# Fitting a nanobody to prefoldin subunit alpha

The surface that this nanobody covers on prefoldin subunit alpha is formed by two helical stretches, one from each end of the chain. Leucines and other nonpolar residues lie along it, interspersed with polar and charged side chains.

Target sequence: MNEKEDVQKKIMEFQILDNNLKMLQERAEMVNQRLEDMHRTKVAIEDLKTTKPNKALIPLGSGNFVYGGIENCEDIIVSVGSDVVIKKKREKAIEVLDVRIKELESNLNTILRQSSAFVMQLEKIQQELESLQK

Starting nanobody: QVQLQESGGGLVQPGGSLRLSCAASGSSFYLNLMGWYRQAPGKQREPVAISNPFEDAVYAEPVKGRFTISRDNAQNKVYLQMNSLKPEDTAVYYCWLRNILSRAQSWGQGTQVTVSS

The predicted pose of the binder on its target:
């Protein structure tokens, strides 16, 4: 009775930790995608410094576009959340992106640290279960 | 397919130090957990230390304060500095890698560490 209850408890604990690890991996993937997007945005803003404006495709919706010209490459309209935007010079816009990139990197590090801890706990429980089943 | 090659094992006296090295090939180092497991004679393989790409690490309790894991992401290498070694640390040490996105795992061949007078 007591040994059977202990095995069932460990199996449940393993399943909970394995589900948590899967959720952390999904969160890591989402954060990494946002990091890649922000890095691409940063490169695009830096390229405006050296690339003369030419034609741009302006979306009209439903996959349709019109040609437009870029009038001002020095000012970037930066979102600060809650549908609020502010105008920043190109270099200041890059500073805003760098802060956001650092925040996402910190979040990813937290996720990866939690993942490492769960991996260690899962391996310990798996070894205990294998020992009991011998 | 990721290949792992360990080095640096050997025989050392109690209280001594060793540094293990592991080189990874065939994969991006960025989103890989890397670390070390060990297997003592007659025992199951157990985790020792796990490092992430941001140089943060998790350690098993028996080695906290004595072992330090580090990584060189540019060379795709991970290291285990083992100080204040005890006879209980005698084991085959395996390099380990897990891709966080695909969950794929890879193991090295192992390197023997023996702590004996």

Every structure and binding effect described here comes from computation, not from measurement. Each round alters the incumbent, the best design so far, and is judged against it. Residues are numbered sequentially along each chain, not by an antibody scheme, and all changes are in the binder.

## Round 1: F54N

F54 in CDR2 trades its aromatic ring for a small amide. Its contacts are unknown, because the starting design has no reliable placement on the target. The variant is a poorer predicted binder and is dropped. It cannot be placed reliably either, so no contact explains the loss.

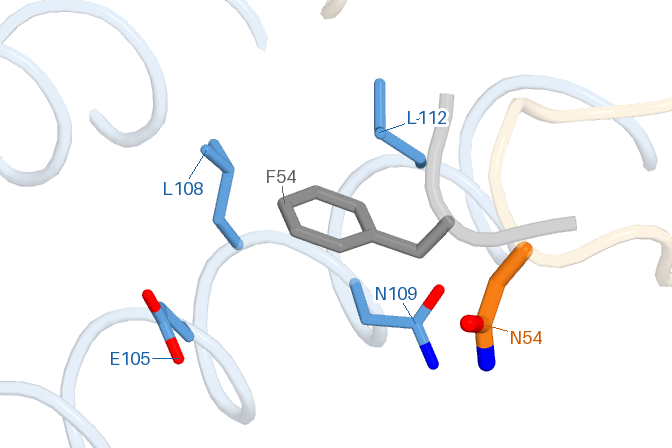
F54N beside target E105, L108, N109 and L112, with the old side chain gray, the new one orange and target residues blue. Throughout, dashed lines are the polar contacts of just the one model drawn; a bond that most other predictions lack is treated as absent in the text.

## Round 2: N52S

Serine shortens N52, another CDR2 residue whose partners are undefined. Predicted affinity is lower, and asparagine stays. The pose remains uncertain, but the result suggests that polarity alone is not enough here.

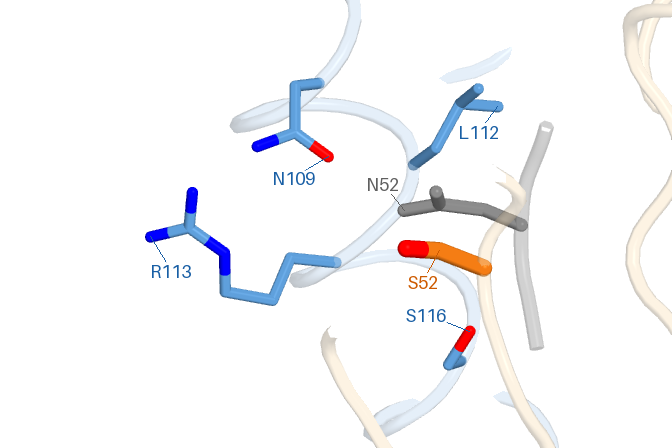
N52S with target N109, L112, R113 and S116.

## Round 3: N52Y

The same asparagine, still without assignable contacts, becomes a bulky tyrosine. This design scores below the incumbent and is set aside. Again there is no trustworthy geometry from which to read a cause.

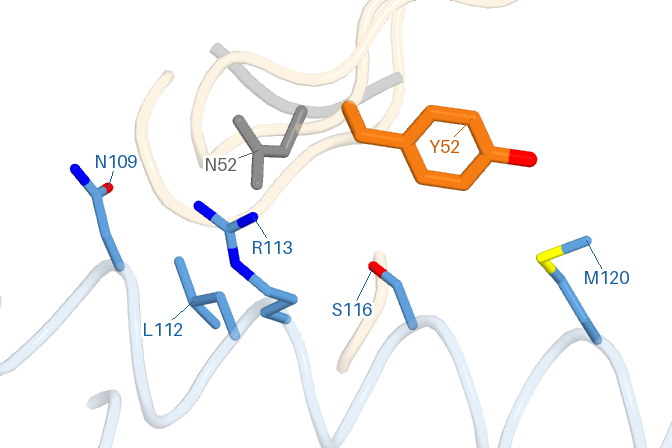
N52Y with target N109, L112, R113, S116 and M120.

## Round 4: I100V

In CDR3, I100, whose contacts are likewise unknown, loses one carbon to become valine. The result is a better predicted binder and becomes the incumbent. The nanobody now takes a definite pose, with V100 against target L112. Perhaps the smaller branched side chain lets the loop settle on the helix.

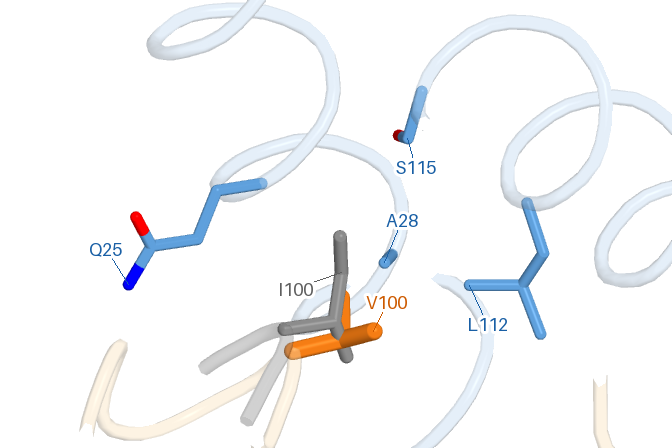
I100V with target Q25, A28, L112 and S115.

## Round 5: S102T

Threonine adds a methyl group to S102, a CDR3 residue with no consistent target contact. Predicted affinity is essentially unchanged, so the incumbent stands. T102 finds no regular partner either, which may explain the indifference, although binder R103 loses its packing against target Q25.

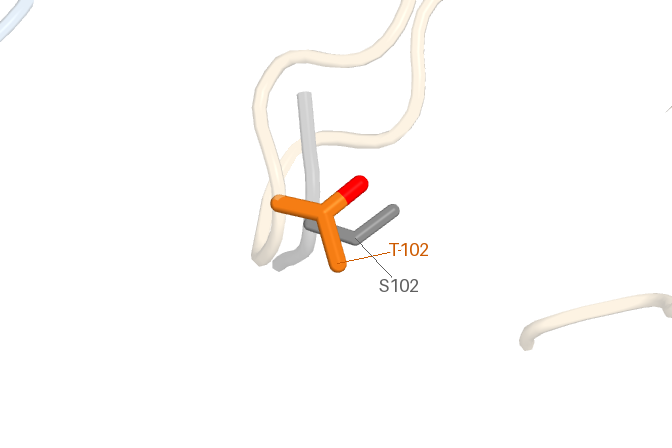
S102T, with no target residue near enough to draw.

## Round 6: F54R

In the incumbent's pose, F54 rests against target E105, L108, N109 and L112. With arginine in its place, the design scores below the incumbent and is discarded. It also loses its reliable placement. Arginine could in principle pair with E105, but the leucines probably suit a nonpolar ring better.

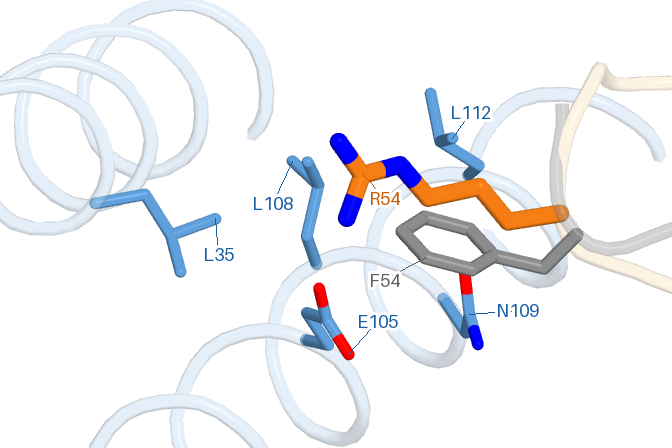
F54R with target L35, E105, L108, N109 and L112.

## Round 7: Y30N and S102T

Y30 in CDR1, which packs against and hydrogen-bonds to target N32, becomes asparagine, while the noncontacting S102 becomes threonine. Predicted affinity is higher, and both changes carry forward.

Neither new residue touches the target consistently, but framework Q44 gains contact with target Q127, suggesting a shift in how the nanobody sits. Since S102T alone is neutral, Y30N may be responsible, but it is not tested alone and the pair could act together.

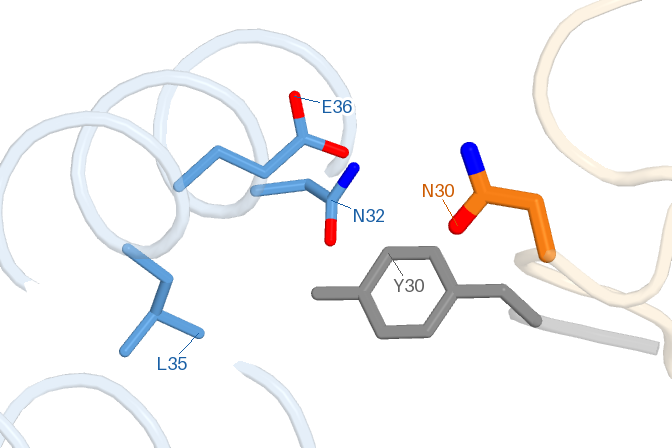
Y30N with target N32, L35 and E36.

## Round 8: N52I

N52 now hydrogen-bonds to target N109 and lies against L112. Isoleucine, similar in size but nonpolar, makes a far poorer predicted binder and is rejected. No dependable pose remains, plausibly because this side chain cannot supply the hydrogen bond.

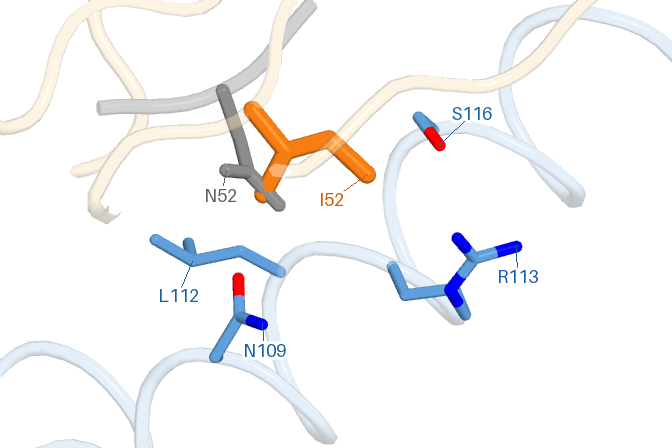
N52I with target N109, L112, R113 and S116.

## Round 9: Y59F

This change removes the hydroxyl from Y59, a CDR2 residue that only grazes target M120. The variant scores about level with the incumbent and is not adopted. F59 grazes M120 too, and binder L31 gains contact with target L108. The hydroxyl appears to contribute little.

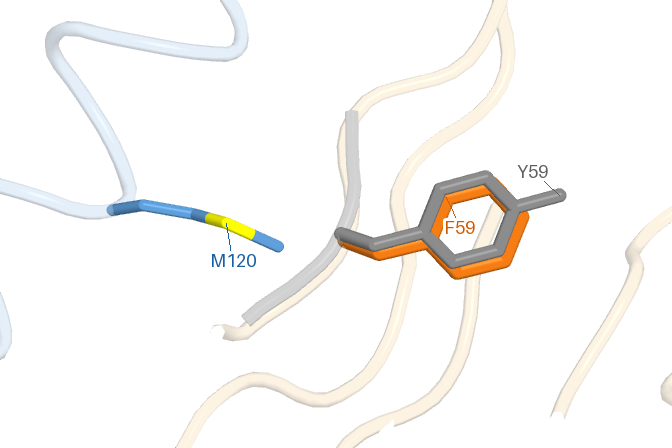
Y59F with target M120.

## Round 10: R98Y

Tyrosine replaces R98 in CDR3, which has only glancing contact with target L21, Q25 and V119. The design scores above the incumbent and takes its place. Y98 merely brushes L21, while binder L31 gains packing against target L108. A neutral ring may suit these largely nonpolar surroundings better than a charge, though the direct contacts explain little.

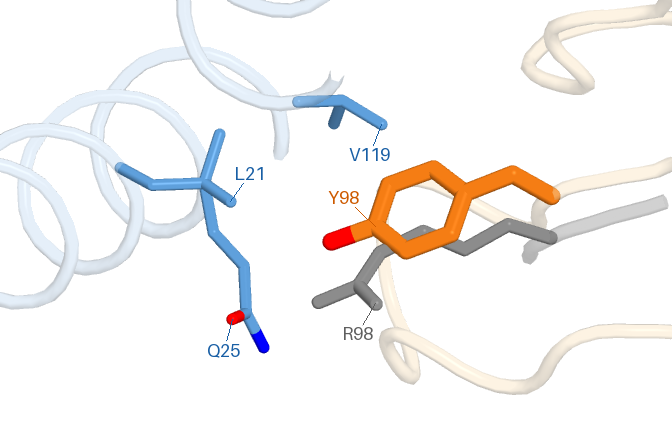
R98Y with target L21, Q25 and V119.

## Round 11: Y98V

Y98, in light contact with target L21, becomes the smaller valine. Predicted affinity is much lower, so tyrosine is retained. V98 makes no lasting target contact. The penalty is large for so faint a touch, suggesting that bulk here fills space or supports the shape of CDR3.

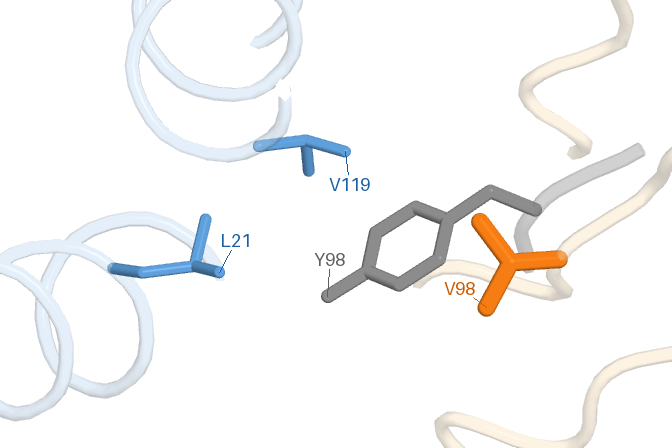
Y98V with target L21 and V119.

## Round 12: F54M

Flexible methionine replaces the F54 ring that spans target E105, L108, N109 and L112. This is a poorer predicted binder, and the incumbent holds. M54 reaches only N109, and binder N52 loses its hydrogen bond to that residue, although binder L31 gains target L112. With asparagine and arginine also disfavored, the position seems to need a broad, flat face.

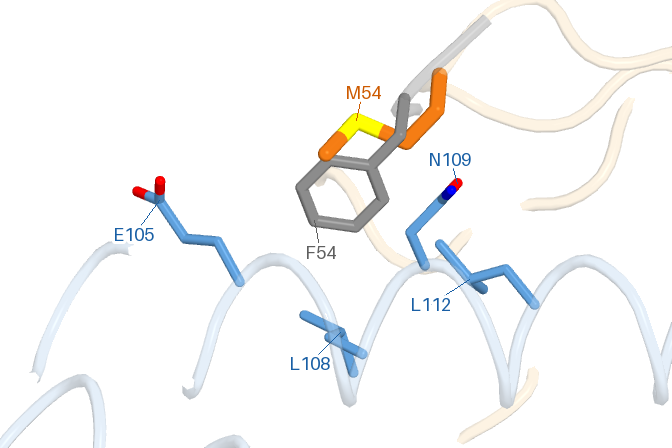
F54M with target E105, L108, N109 and L112.

## Round 13: Q105Y

Binder Q105 in CDR3, which just reaches target E123, becomes tyrosine. Predicted affinity hardly moves, and glutamine stays. Y105 packs against target V119, while binder R103 gains target L21 and binder W107 gains E123. However, binder P47 loses E123, and binder V58 leaves target S116 and M120. The gains and losses may cancel.

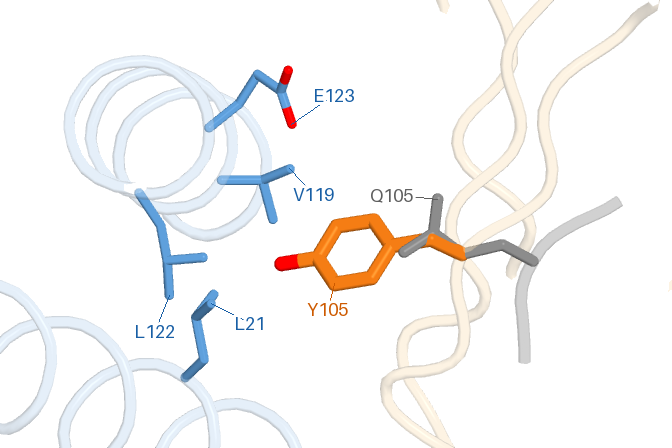
Q105Y with target L21, V119, L122 and E123.

## Round 14: N52K

Long, positively charged lysine replaces N52, the hydrogen-bond partner of target N109 and a neighbor of L112. The variant scores far below the incumbent and is dropped. Its placement becomes uncertain. Serine, tyrosine, isoleucine and lysine all fall short, so the site probably depends on both the size and the bonding geometry of asparagine.

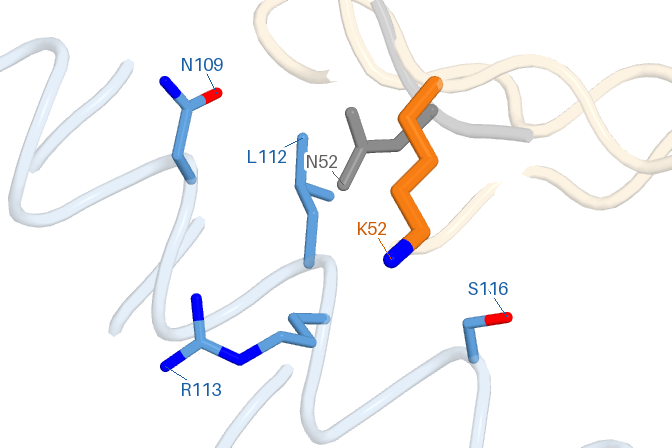
N52K with target N109, L112, R113 and S116.

## Round 15: I50V

I50 in CDR2 sits against target S116, V119 and M120. Trimming it to valine gives a better predicted binder, the new incumbent.

V50 keeps only M120. Binder R103 gains target L21 and binder W107 gains target E123, while binder P47 loses E123 and binder V58 loses S116 and M120. The smaller residue may allow a more comfortable fit. The same shifts accompany Q105Y without benefit, however, so they alone do not explain the gain.

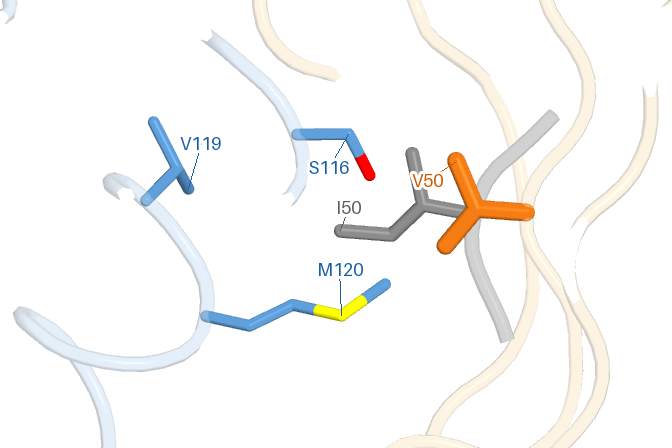
I50V with target S116, V119 and M120.

## Round 16: P53G

P53 in CDR2, which leans on target L112, becomes flexible glycine. The two designs are comparable predicted binders, and proline is kept. G53 has no persistent contact, and binder D56 stops packing against target R113. Neither lost contact appears essential.

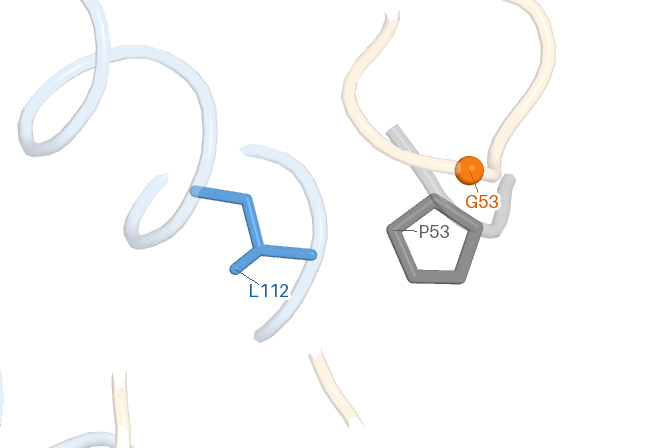
P53G with target L112.

## Round 17: Y98N

Y98, which in this incumbent packs against target V119, becomes asparagine. Predicted affinity is far lower, and the change is rejected. The nanobody can no longer be placed with confidence. Small polar and small nonpolar replacements both fare badly, supporting the inference that this position needs bulk.

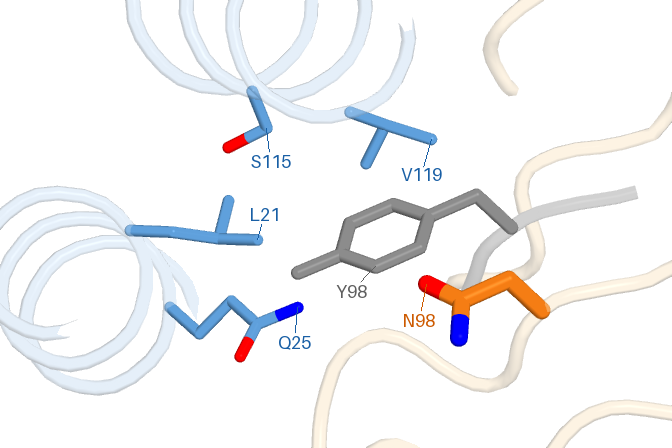
Y98N with target L21, Q25, S115 and V119.

## Round 18: R103S

R103 in CDR3 forms a salt bridge with target D18, lies along L21, K22 and Q25, and hydrogen-bonds to Q25. With serine there, the design scores far below the incumbent, so arginine stays.

S103 keeps only a hydrogen bond to Q25. Binder L101 loses target A28 and binder W107 loses target E123. Binder V50 and V58 regain target S116, and V58 also M120, but this apparently cannot replace arginine's charge and reach.

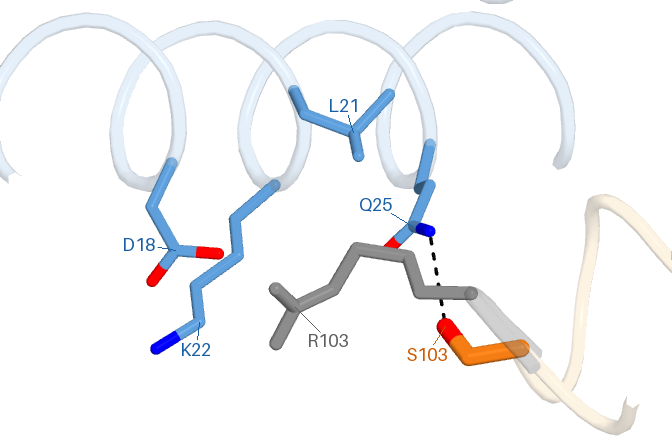
R103S with target D18, L21, K22 and Q25.

## The resulting design: Y30N, I50V, R98Y, I100V and S102T

The best design is the incumbent from round 15. It is a far better predicted binder than the starting nanobody, and confidence in its modelled interface is moderate.

Final sequence: QVQLQESGGGLVQPGGSLRLSCAASGSSFNLNLMGWYRQAPGKQREPVAVSNPFEDAVYAEPVKGRFTISRDNAQNKVYLQMNSLKPEDTAVYYCWLYNVLTRAQSWGQGTQVTVSS

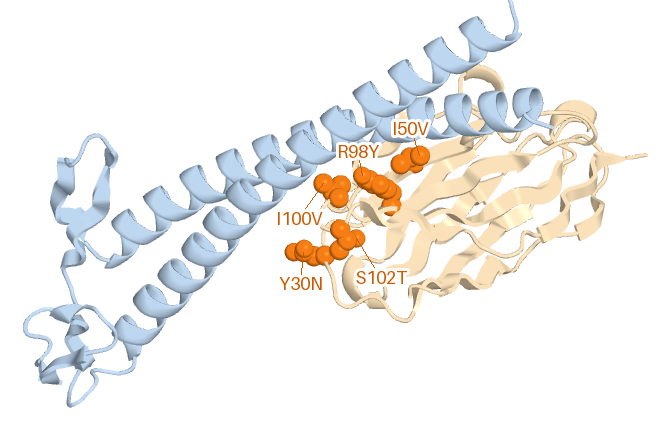
The whole final complex, with the target pale blue, the binder pale orange and side chains that differ from the start as orange spheres.

## What this target wants from a binder

In CDR2, the predictions favor an aromatic ring at 54 over target L108 and L112, and an asparagine at 52 that hydrogen-bonds to target N109. In CDR3, they favor a large aromatic residue at 98 near target V119, and a long, positive side chain at 103 that reaches target D18. At 50 and 100, facing target M120 and L112 respectively, compact valine is preferred to isoleucine. N30 and T102 are favored as a pair, though neither holds a steady contact.

Other modelled contacts are untested by any change. Binder L31, L33, W96 and L101 add nonpolar packing along the helices, and framework R45 forms a salt bridge with target E123.

The predictions argue against replacing N52, removing the ring at 54, or putting small residues at 98 or 103. They also caution against adding bulk just to gain contacts: tyrosine at binder position 105 brings no net benefit, whereas valine at 50 touches less of the target and gives higher predicted affinity.